# An antibody Fv against a Streptomyces oxidoreductase-like protein

The surface covered by this antibody lay near the C-terminal end of the target sequence, along two helical stretches and their adjoining loops, where charged and nonpolar side chains sat together. The target was a Gfo/Idh/MocA-like oxidoreductase C-terminal domain-containing protein from Streptomyces, possibly just one domain of it.

Target sequence: MIEMMFSVRPGQGESSGFDLGDITCKGENGVAGSFGHTPDQGMMIYISVTLLLDSLRIFFSGKESAVSFTGADTSFQLDFRRDGKGVVSVSTKGELLGKSSLDDLAHAVLRPALELADGRLSDLPMRDSVRRDYISAVQDFGAAMP

Starting Fv, with its heavy-chain (VH) and light-chain (VL) variable domains: VH: QVQLQESGPGLVKPSETLSLTCTVSGFSDDNFHLHWVRQAPGKGLEWLGVITHNGRIYYNTPFTSRLTISVDTSKNQFSLKLSSVTAADTAVYYCARQYLLYLEHWGQGTLVTVSS VL: EIVLTQSPDFQSVTPKEKVTITCRASQSADVPLHWYQQKPDQSPKLLIKHASTLVSGIPSRFSGSGSGTDFTLTINSLEAEDAATYYCQQYNKGRITFGQGTKLEIK

Computed backbone of the complex, before any changes:
Amino acid sequence: MIEMMFSVRPGQGESSGFDLGDITCKGENGVAGSFGHTPDQGMMIYISVTLLLDSLRIFFSGKESAVSFTGADTSFQLDFRRDGKGVVSVSTKGELLGKSSLDDLAHAVLRPALELADGRLSDLPMRDSVRRDYISAVQDFGAAMP
Amino acid sequence: QVQLQESGPGLVKPSETLSLTCTVSGFSDDNFHLHWVRQAPGKGLEWLGVITHNGRIYYNTPFTSRLTISVDTSKNQFSLKLSSVTAADTAVYYCARQYLLYLEHWGQGTLVTVSS
Amino acid sequence: EIVLTQSPDFQSVTPKEKVTITCRASQSADVPLHWYQQKPDQSPKLLIKHASTLVSGIPSRFSGSGSGTDFTLTINSLEAEDAATYYCQQYNKGRITFGQGTKLEIK
């Protein structure tokens, strides 16, 4: 089972498409997070979640056995590997975090992405290009879910 | 202001094809999914189908053999064709714009009556 | 395919009463459902998104709750203008499902 959380760091002034934030990924075998590292692994959160959604959407619909995600302007990384039975292993730097079905993984990413969209993303101007790209990624991901 | 307006004939004969157009105006043009929903008199909402902003189409299962949804991006027009209609297809037809995973904007609806 | 079953189908209510409408999904959905209000001869209007988030401009007497398969719309202190039909909705894999509707009439 995989659980993800996306958050925006406080204290960054006026809301921006380049605001820093964090990803946490929890599985039955471990936890990976971008907070608390030296050097810091905080990332441009809206752009990073957009990339994660797009990467997984393509991964779910394609034939590739693996995909790697790296956050925007950071070294934070998640690796996804699908076996022949459709079970996905999620790891970071070779360390297994947990396993999930494609469907459960898709929902584990979509739920916190929707929460972020209703929350801090809505503070960006309606025509902000980062906001618009994020919304499109959510909608494309939702439509393409297995 | 986002506006959706359905248009088409109010009366269609049985066995013919119902054809409707939804015109979308007043919003950013390429980033939304468009849905058709209908409502028979005195009945509930019935989802018919969607076209995504990248052209992918999903139909509600009972309609897959009779329903065609299309878009003309040059005119911001979204169309529905329903073939072989019967009196059971008499309904108000709505177009609606999706935002995130819900229908945020709805047209006013247009009544189509199927009658001899 | 998800089926949404609302309860009750119809309710005659008195102003200032608390009204509760339920929506049950045939299977657990990880995406919260949404609620719409439809007054006679009008298009549906979004009331509540993501099970519990009130849409801007909707009166605070409306609230939503629930998760998994069981969801609730509550109207605290009903007003005459709340006479309408209410629909729940879920999104799954590009497709939309509506509940059958709950009609509220004022006594």

Nothing here was measured: the structures were computed, and every statement about binding was inferred from them. Residues were numbered sequentially along each chain, without an antibody numbering scheme. Each design was made from the best one so far, called the working design.

## The CDR-L3 and CDR-H1 loops

The first design carried light-chain Y91→S, and predicted affinity decreased. This substitution in CDR-L3 kept a hydroxyl group but removed the aromatic ring that held it far from the backbone. Neither this design nor the starting Fv could be placed reliably on the target, so contacts could not explain the difference. The starting Fv remained the working design.

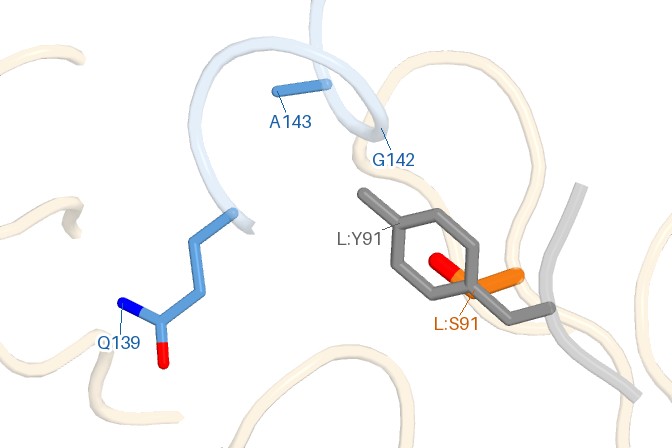
Light-chain Y91→S is shown with target Q139, G142 and A143, with the old side chain in gray, the new one in orange and target residues in blue. These views use one predicted model apiece and draw its polar contacts as dashes; the discussion ignores those that don't recur across predictions.

With heavy-chain H33→W, in CDR-H1, predicted affinity increased. The Fv now took up a definite position, in which the tryptophan lay against target Q139 and A143. Residues four apart share a face of a helix, and a broad indole ring plausibly covered this pair better than the smaller, more polar histidine could. This became the working design.

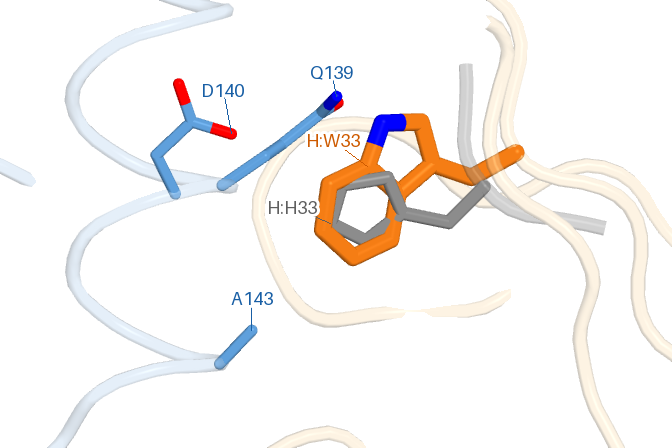
Heavy-chain H33→W is shown with target Q139, D140 and A143.

The next design combined heavy-chain S28→N, heavy-chain Y99→F and light-chain K93→H, and predicted affinity decreased sharply. In the working design, heavy-chain S28 had only grazed target R127, while heavy-chain Y99, in CDR-H3, had hydrogen-bonded to target R131 and rested on I135. Light-chain K93 had lain along target M145, formed a backbone-to-backbone hydrogen bond with G142 and hydrogen-bonded to the backbone of P146. After the substitutions, the Fv had no dependable placement. None of the three could be blamed individually, and all were dropped.

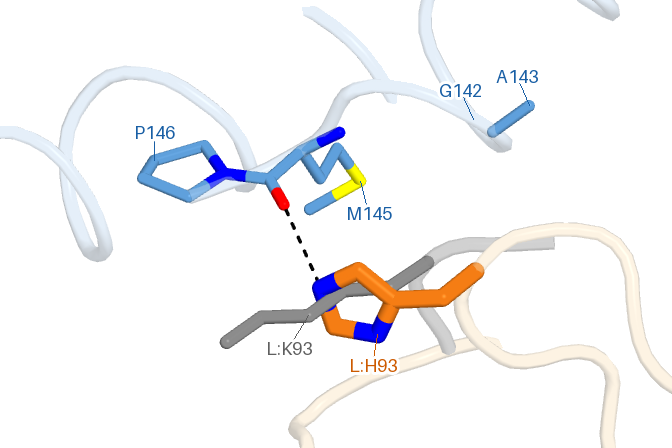
Light-chain K93→H is shown with target G142, A143, M145 and P146.

Light-chain K93→I, made alone, brought a large decrease in predicted affinity. Again the complex lost its defined arrangement. Lysine offers a flexible hydrocarbon stem with a charged tip, which may have suited both target M145 and the end of the target chain at P146. Neither isoleucine nor histidine has that reach, although the histidine was never tested alone. The working design kept its lysine.

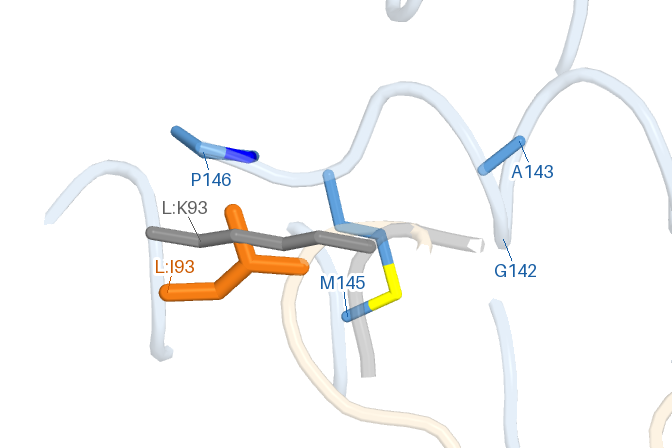
Light-chain K93→I is shown with target G142, A143, M145 and P146.

## CDR-L1 and the heavy-chain loops along the helices

Predicted affinity was essentially unchanged by light-chain V31→I, in CDR-L1. The valine had touched target H107 and hydrogen-bonded to it through its own backbone. Isoleucine kept the packing without that bond, while heavy-chain N31 gained a hydrogen bond to target S136. These small differences may have offset each other, and the valine stayed.

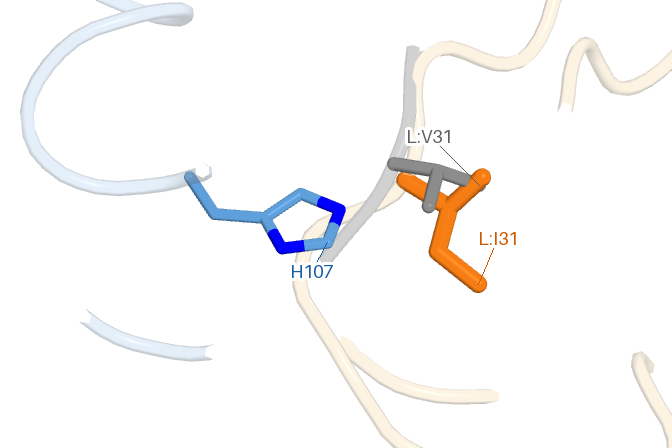
Light-chain V31→I is shown with target H107.

Heavy-chain D29→G, in CDR-H1, decreased predicted affinity steeply. The aspartate had made only marginal contact with target R132, yet without it no reliable complex emerged. So faint a contact hardly explained the loss. Longer-range attraction to the arginine may have mattered, or glycine may have made the loop too flexible. The substitution was discarded.

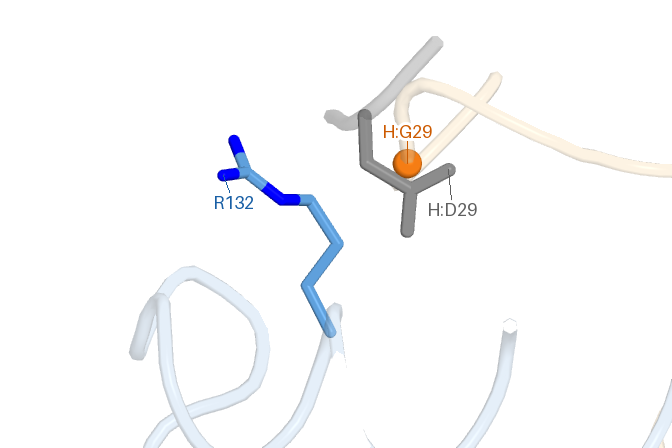
Heavy-chain D29→G is shown with target R132.

In CDR-H3, heavy-chain Q98→T caused a large decrease in predicted affinity. The glutamine had merely brushed target Q139, but with threonine the position of the Fv became uncertain. Target contacts again offered little explanation. One possibility was that glutamine supported the shape of its loop in a way that a shorter, branched side chain could not. It remained in the working design.

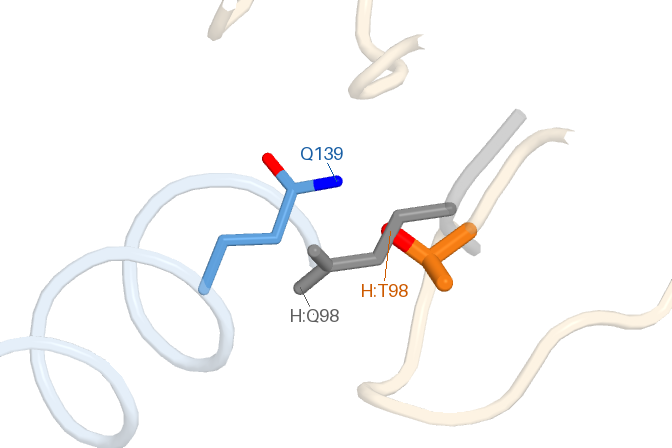
Heavy-chain Q98→T is shown with target Q139.

After light-chain P32→L, in CDR-L1, predicted affinity increased greatly. Proline had contacted target L110 and L114, whereas leucine contacted only L110, so the benefit seemed to lie with its neighbours. Light-chain D30 gave up a backbone hydrogen bond to target H107 and instead settled against target R111, forming a salt bridge with it. Light-chain V31 also came to rest on that arginine. Proline restricts the backbone, and replacing it probably let the loop adjust to pair these opposite charges. The leucine joined heavy-chain W33 in the working design.

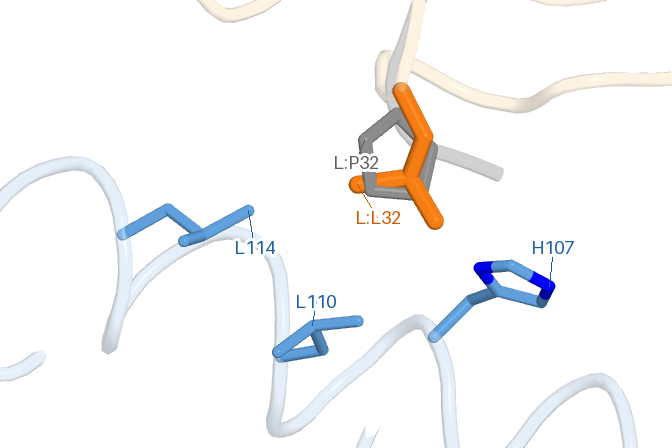
Light-chain P32→L is shown with target H107, L110 and L114.

## Around CDR-H3 and CDR-H2

The design with heavy-chain L100→N showed a sharp decrease in predicted affinity. This CDR-H3 leucine had sat against target A117, I135 and V138, a nonpolar patch spanning both helices, while its backbone hydrogen-bonded to target Q139. With asparagine, the Fv was modelled in a different orientation, in which the new side chain met target I47 and V130 and hydrogen-bonded to D133. A polar amide probably suited the original patch poorly, because burying it costs hydrogen bonds to water. The leucine was retained.

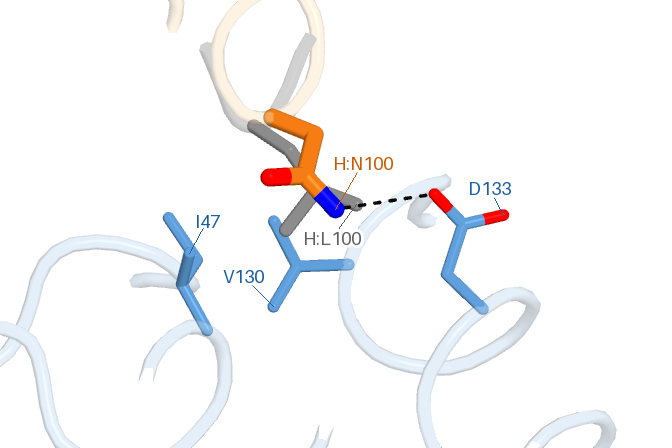
Heavy-chain L100→N is shown with target I47, V130 and D133, with the previous binder superimposed on the new pose.

Heavy-chain T52→N and I57→T, both in CDR-H2, came together with light-chain N92→D in CDR-L3, and predicted affinity increased. None of these positions touched the target consistently, before or after. Elsewhere, light-chain K93 gained packing against target P146, while heavy-chain L101 lost its contacts with target L114 and V138. These shifts did not clearly account for the gain, and no single substitution could be credited. All three were carried into the working design.

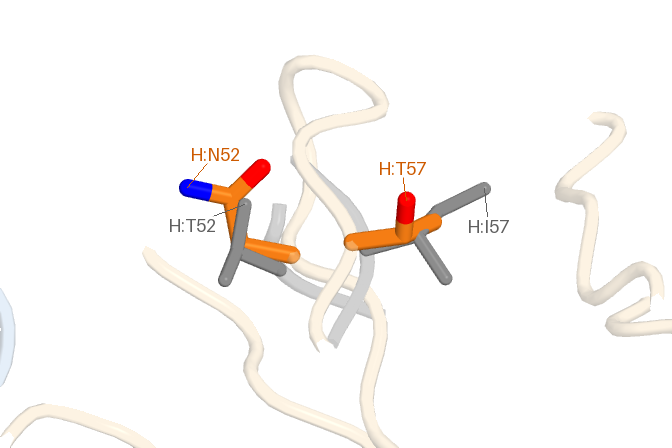
Heavy-chain T52→N and I57→T are shown, with no target residue near enough to be drawn.

Predicted affinity decreased when heavy-chain F27→R, heavy-chain L100→F and light-chain Y91→H were combined. In CDR-H1, heavy-chain F27 had leaned on target R127, whereas its replacement only skimmed target M126. Heavy-chain F100 preserved the leucine's contacts with target A117, I135, V138 and Q139. Light-chain H91 still met target G142 but lacked the tyrosine's hydrogen bond to the backbone of A143.

Other residues responded too. Heavy-chain L101 regained target V138, but heavy-chain N31 lost its backbone hydrogen bond to target Q139, and light-chain D30 and K49 lost their packing against target R111 and D118, respectively. The nonpolar patch appeared able to accommodate phenylalanine, although preserved contacts did not prove that substitution harmless. The working design was left as it was.

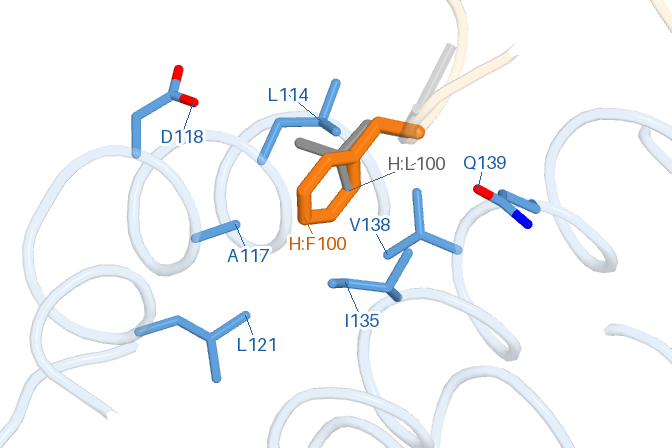
Heavy-chain L100→F is shown with target residues including A117, I135, V138 and Q139.

## The heavy-chain side of the C-terminal helix

Heavy-chain Y99→L left predicted affinity about level. Leucine kept the contact with target I135 but could not make the tyrosine's hydrogen bond to target R131. Meanwhile, heavy-chain Q98 gained a hydrogen bond to target Q139, heavy-chain L101 reached target V138, and light-chain K93 lost its packing against target P146. The bond to the arginine therefore seemed dispensable or replaceable here. With no clear gain, the tyrosine was kept.

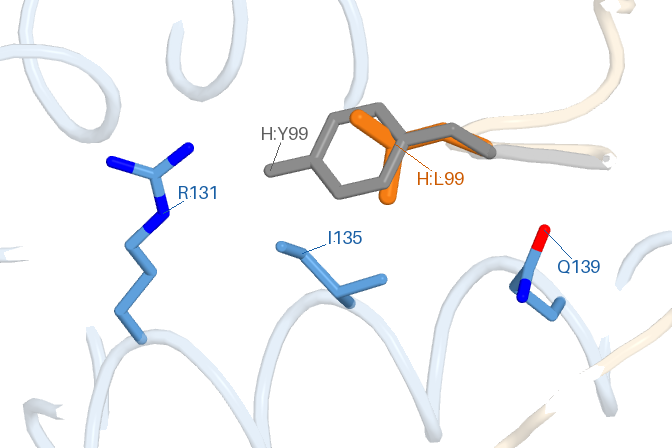
Heavy-chain Y99→L is shown with target R131, I135 and Q139.

With heavy-chain W33→L, predicted affinity decreased. Tryptophan had spanned target Q139 and A143, but leucine reached only Q139. Heavy-chain L101 picked up target L114, yet heavy-chain F27 lost its packing against target R127, heavy-chain N31 its backbone hydrogen bond to target Q139, and light-chain K93 its packing against target P146. Nonpolar character alone was apparently insufficient, and the earlier comparison with histidine also suggested that the breadth of the indole mattered. The tryptophan stayed.

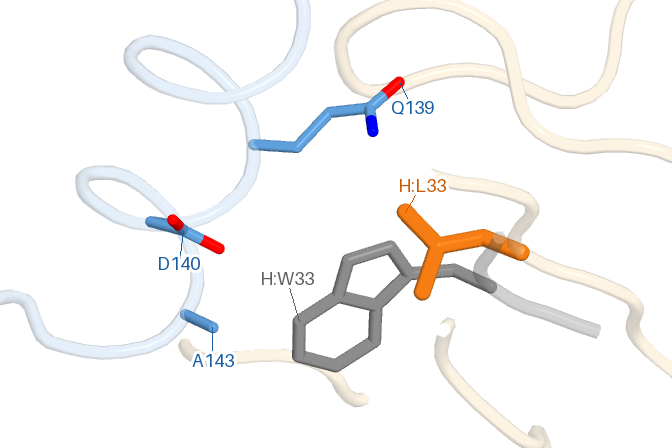
Heavy-chain W33→L is shown with target Q139, D140 and A143.

Heavy-chain Y58→F, in CDR-H2, made no appreciable difference to predicted affinity. Both rings rested on target A143, suggesting that the hydroxyl added little against this small nonpolar side chain. The substitution was not carried forward.

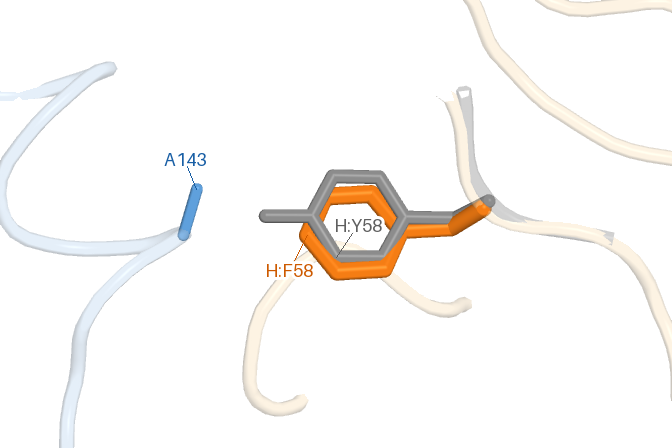
Heavy-chain Y58→F is shown with target A143.

Together, heavy-chain N31→H, W33→R and Y99→W decreased predicted affinity greatly. Heavy-chain N31 had hydrogen-bonded to target S136 and D140 and, through its backbone, to Q139, whereas histidine simply lay against S136. Heavy-chain R33 formed a salt bridge with target D140 in place of the tryptophan's packing against Q139 and A143. Heavy-chain W99 kept target I135 but lost the bond to R131. The Fv shifted, and light-chain D30 lost its packing against target R111. The new salt bridge evidently did not compensate, although the loss could not be assigned to any one substitution. None was kept.

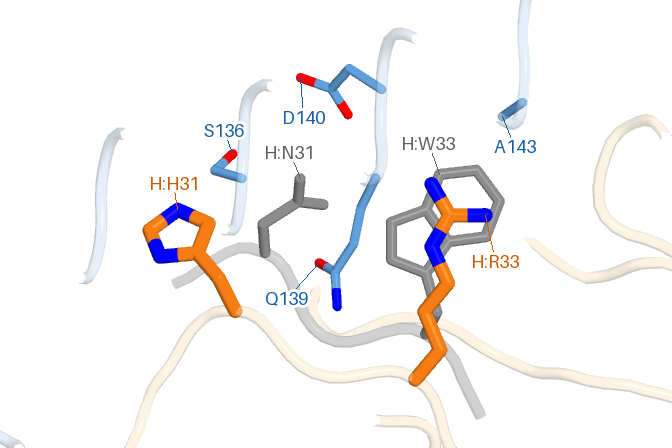
Heavy-chain N31→H and W33→R are shown with target S136, Q139, D140 and A143.

## The whole interface

The best design overall carried heavy-chain H33→W, T52→N and I57→T with light-chain P32→L and N92→D. Its predicted affinity was far above that of the starting Fv, and its interface was modelled with confidence.

Final sequence: VH: QVQLQESGPGLVKPSETLSLTCTVSGFSDDNFWLHWVRQAPGKGLEWLGVINHNGRTYYNTPFTSRLTISVDTSKNQFSLKLSSVTAADTAVYYCARQYLLYLEHWGQGTLVTVSS VL: EIVLTQSPDFQSVTPKEKVTITCRASQSADVLLHWYQQKPDQSPKLLIKHASTLVSGIPSRFSGSGSGTDFTLTINSLEAEDAATYYCQQYDKGRITFGQGTKLEIK

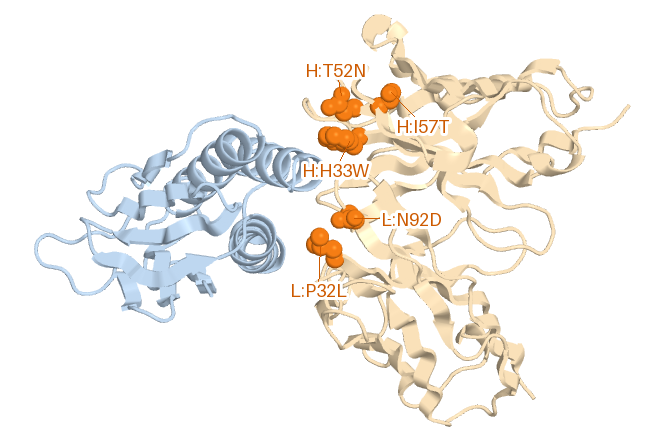
The final complex is shown with the target in pale blue, the binder in pale orange and the side chains that differ from the start as orange spheres.

In the heavy chain, the predictions favored a broad aromatic side chain at position 33, over target Q139 and A143, and a nonpolar one at position 100, against target A117, I135 and V138. In the light chain, they favored lysine at position 93, beside the target's C-terminus, and tyrosine at position 91. They also preferred leucine to proline at light-chain position 32, with light-chain D30 paired to target R111.

Polar contacts completed the favored model. Heavy-chain D29 and D30 formed salt bridges with target R132, light-chain K49 formed one with target D118, and heavy-chain N31 hydrogen-bonded to target S136 and D140. Of these binder residues, only D29 was tested alone.

The predictions tolerated isoleucine at light-chain position 31, phenylalanine at heavy-chain position 58 and leucine at heavy-chain position 99. They argued against putting a polar residue on the nonpolar patch, shrinking heavy-chain W33, shortening light-chain K93, or treating heavy-chain D29 and Q98 as expendable because their contacts looked slight.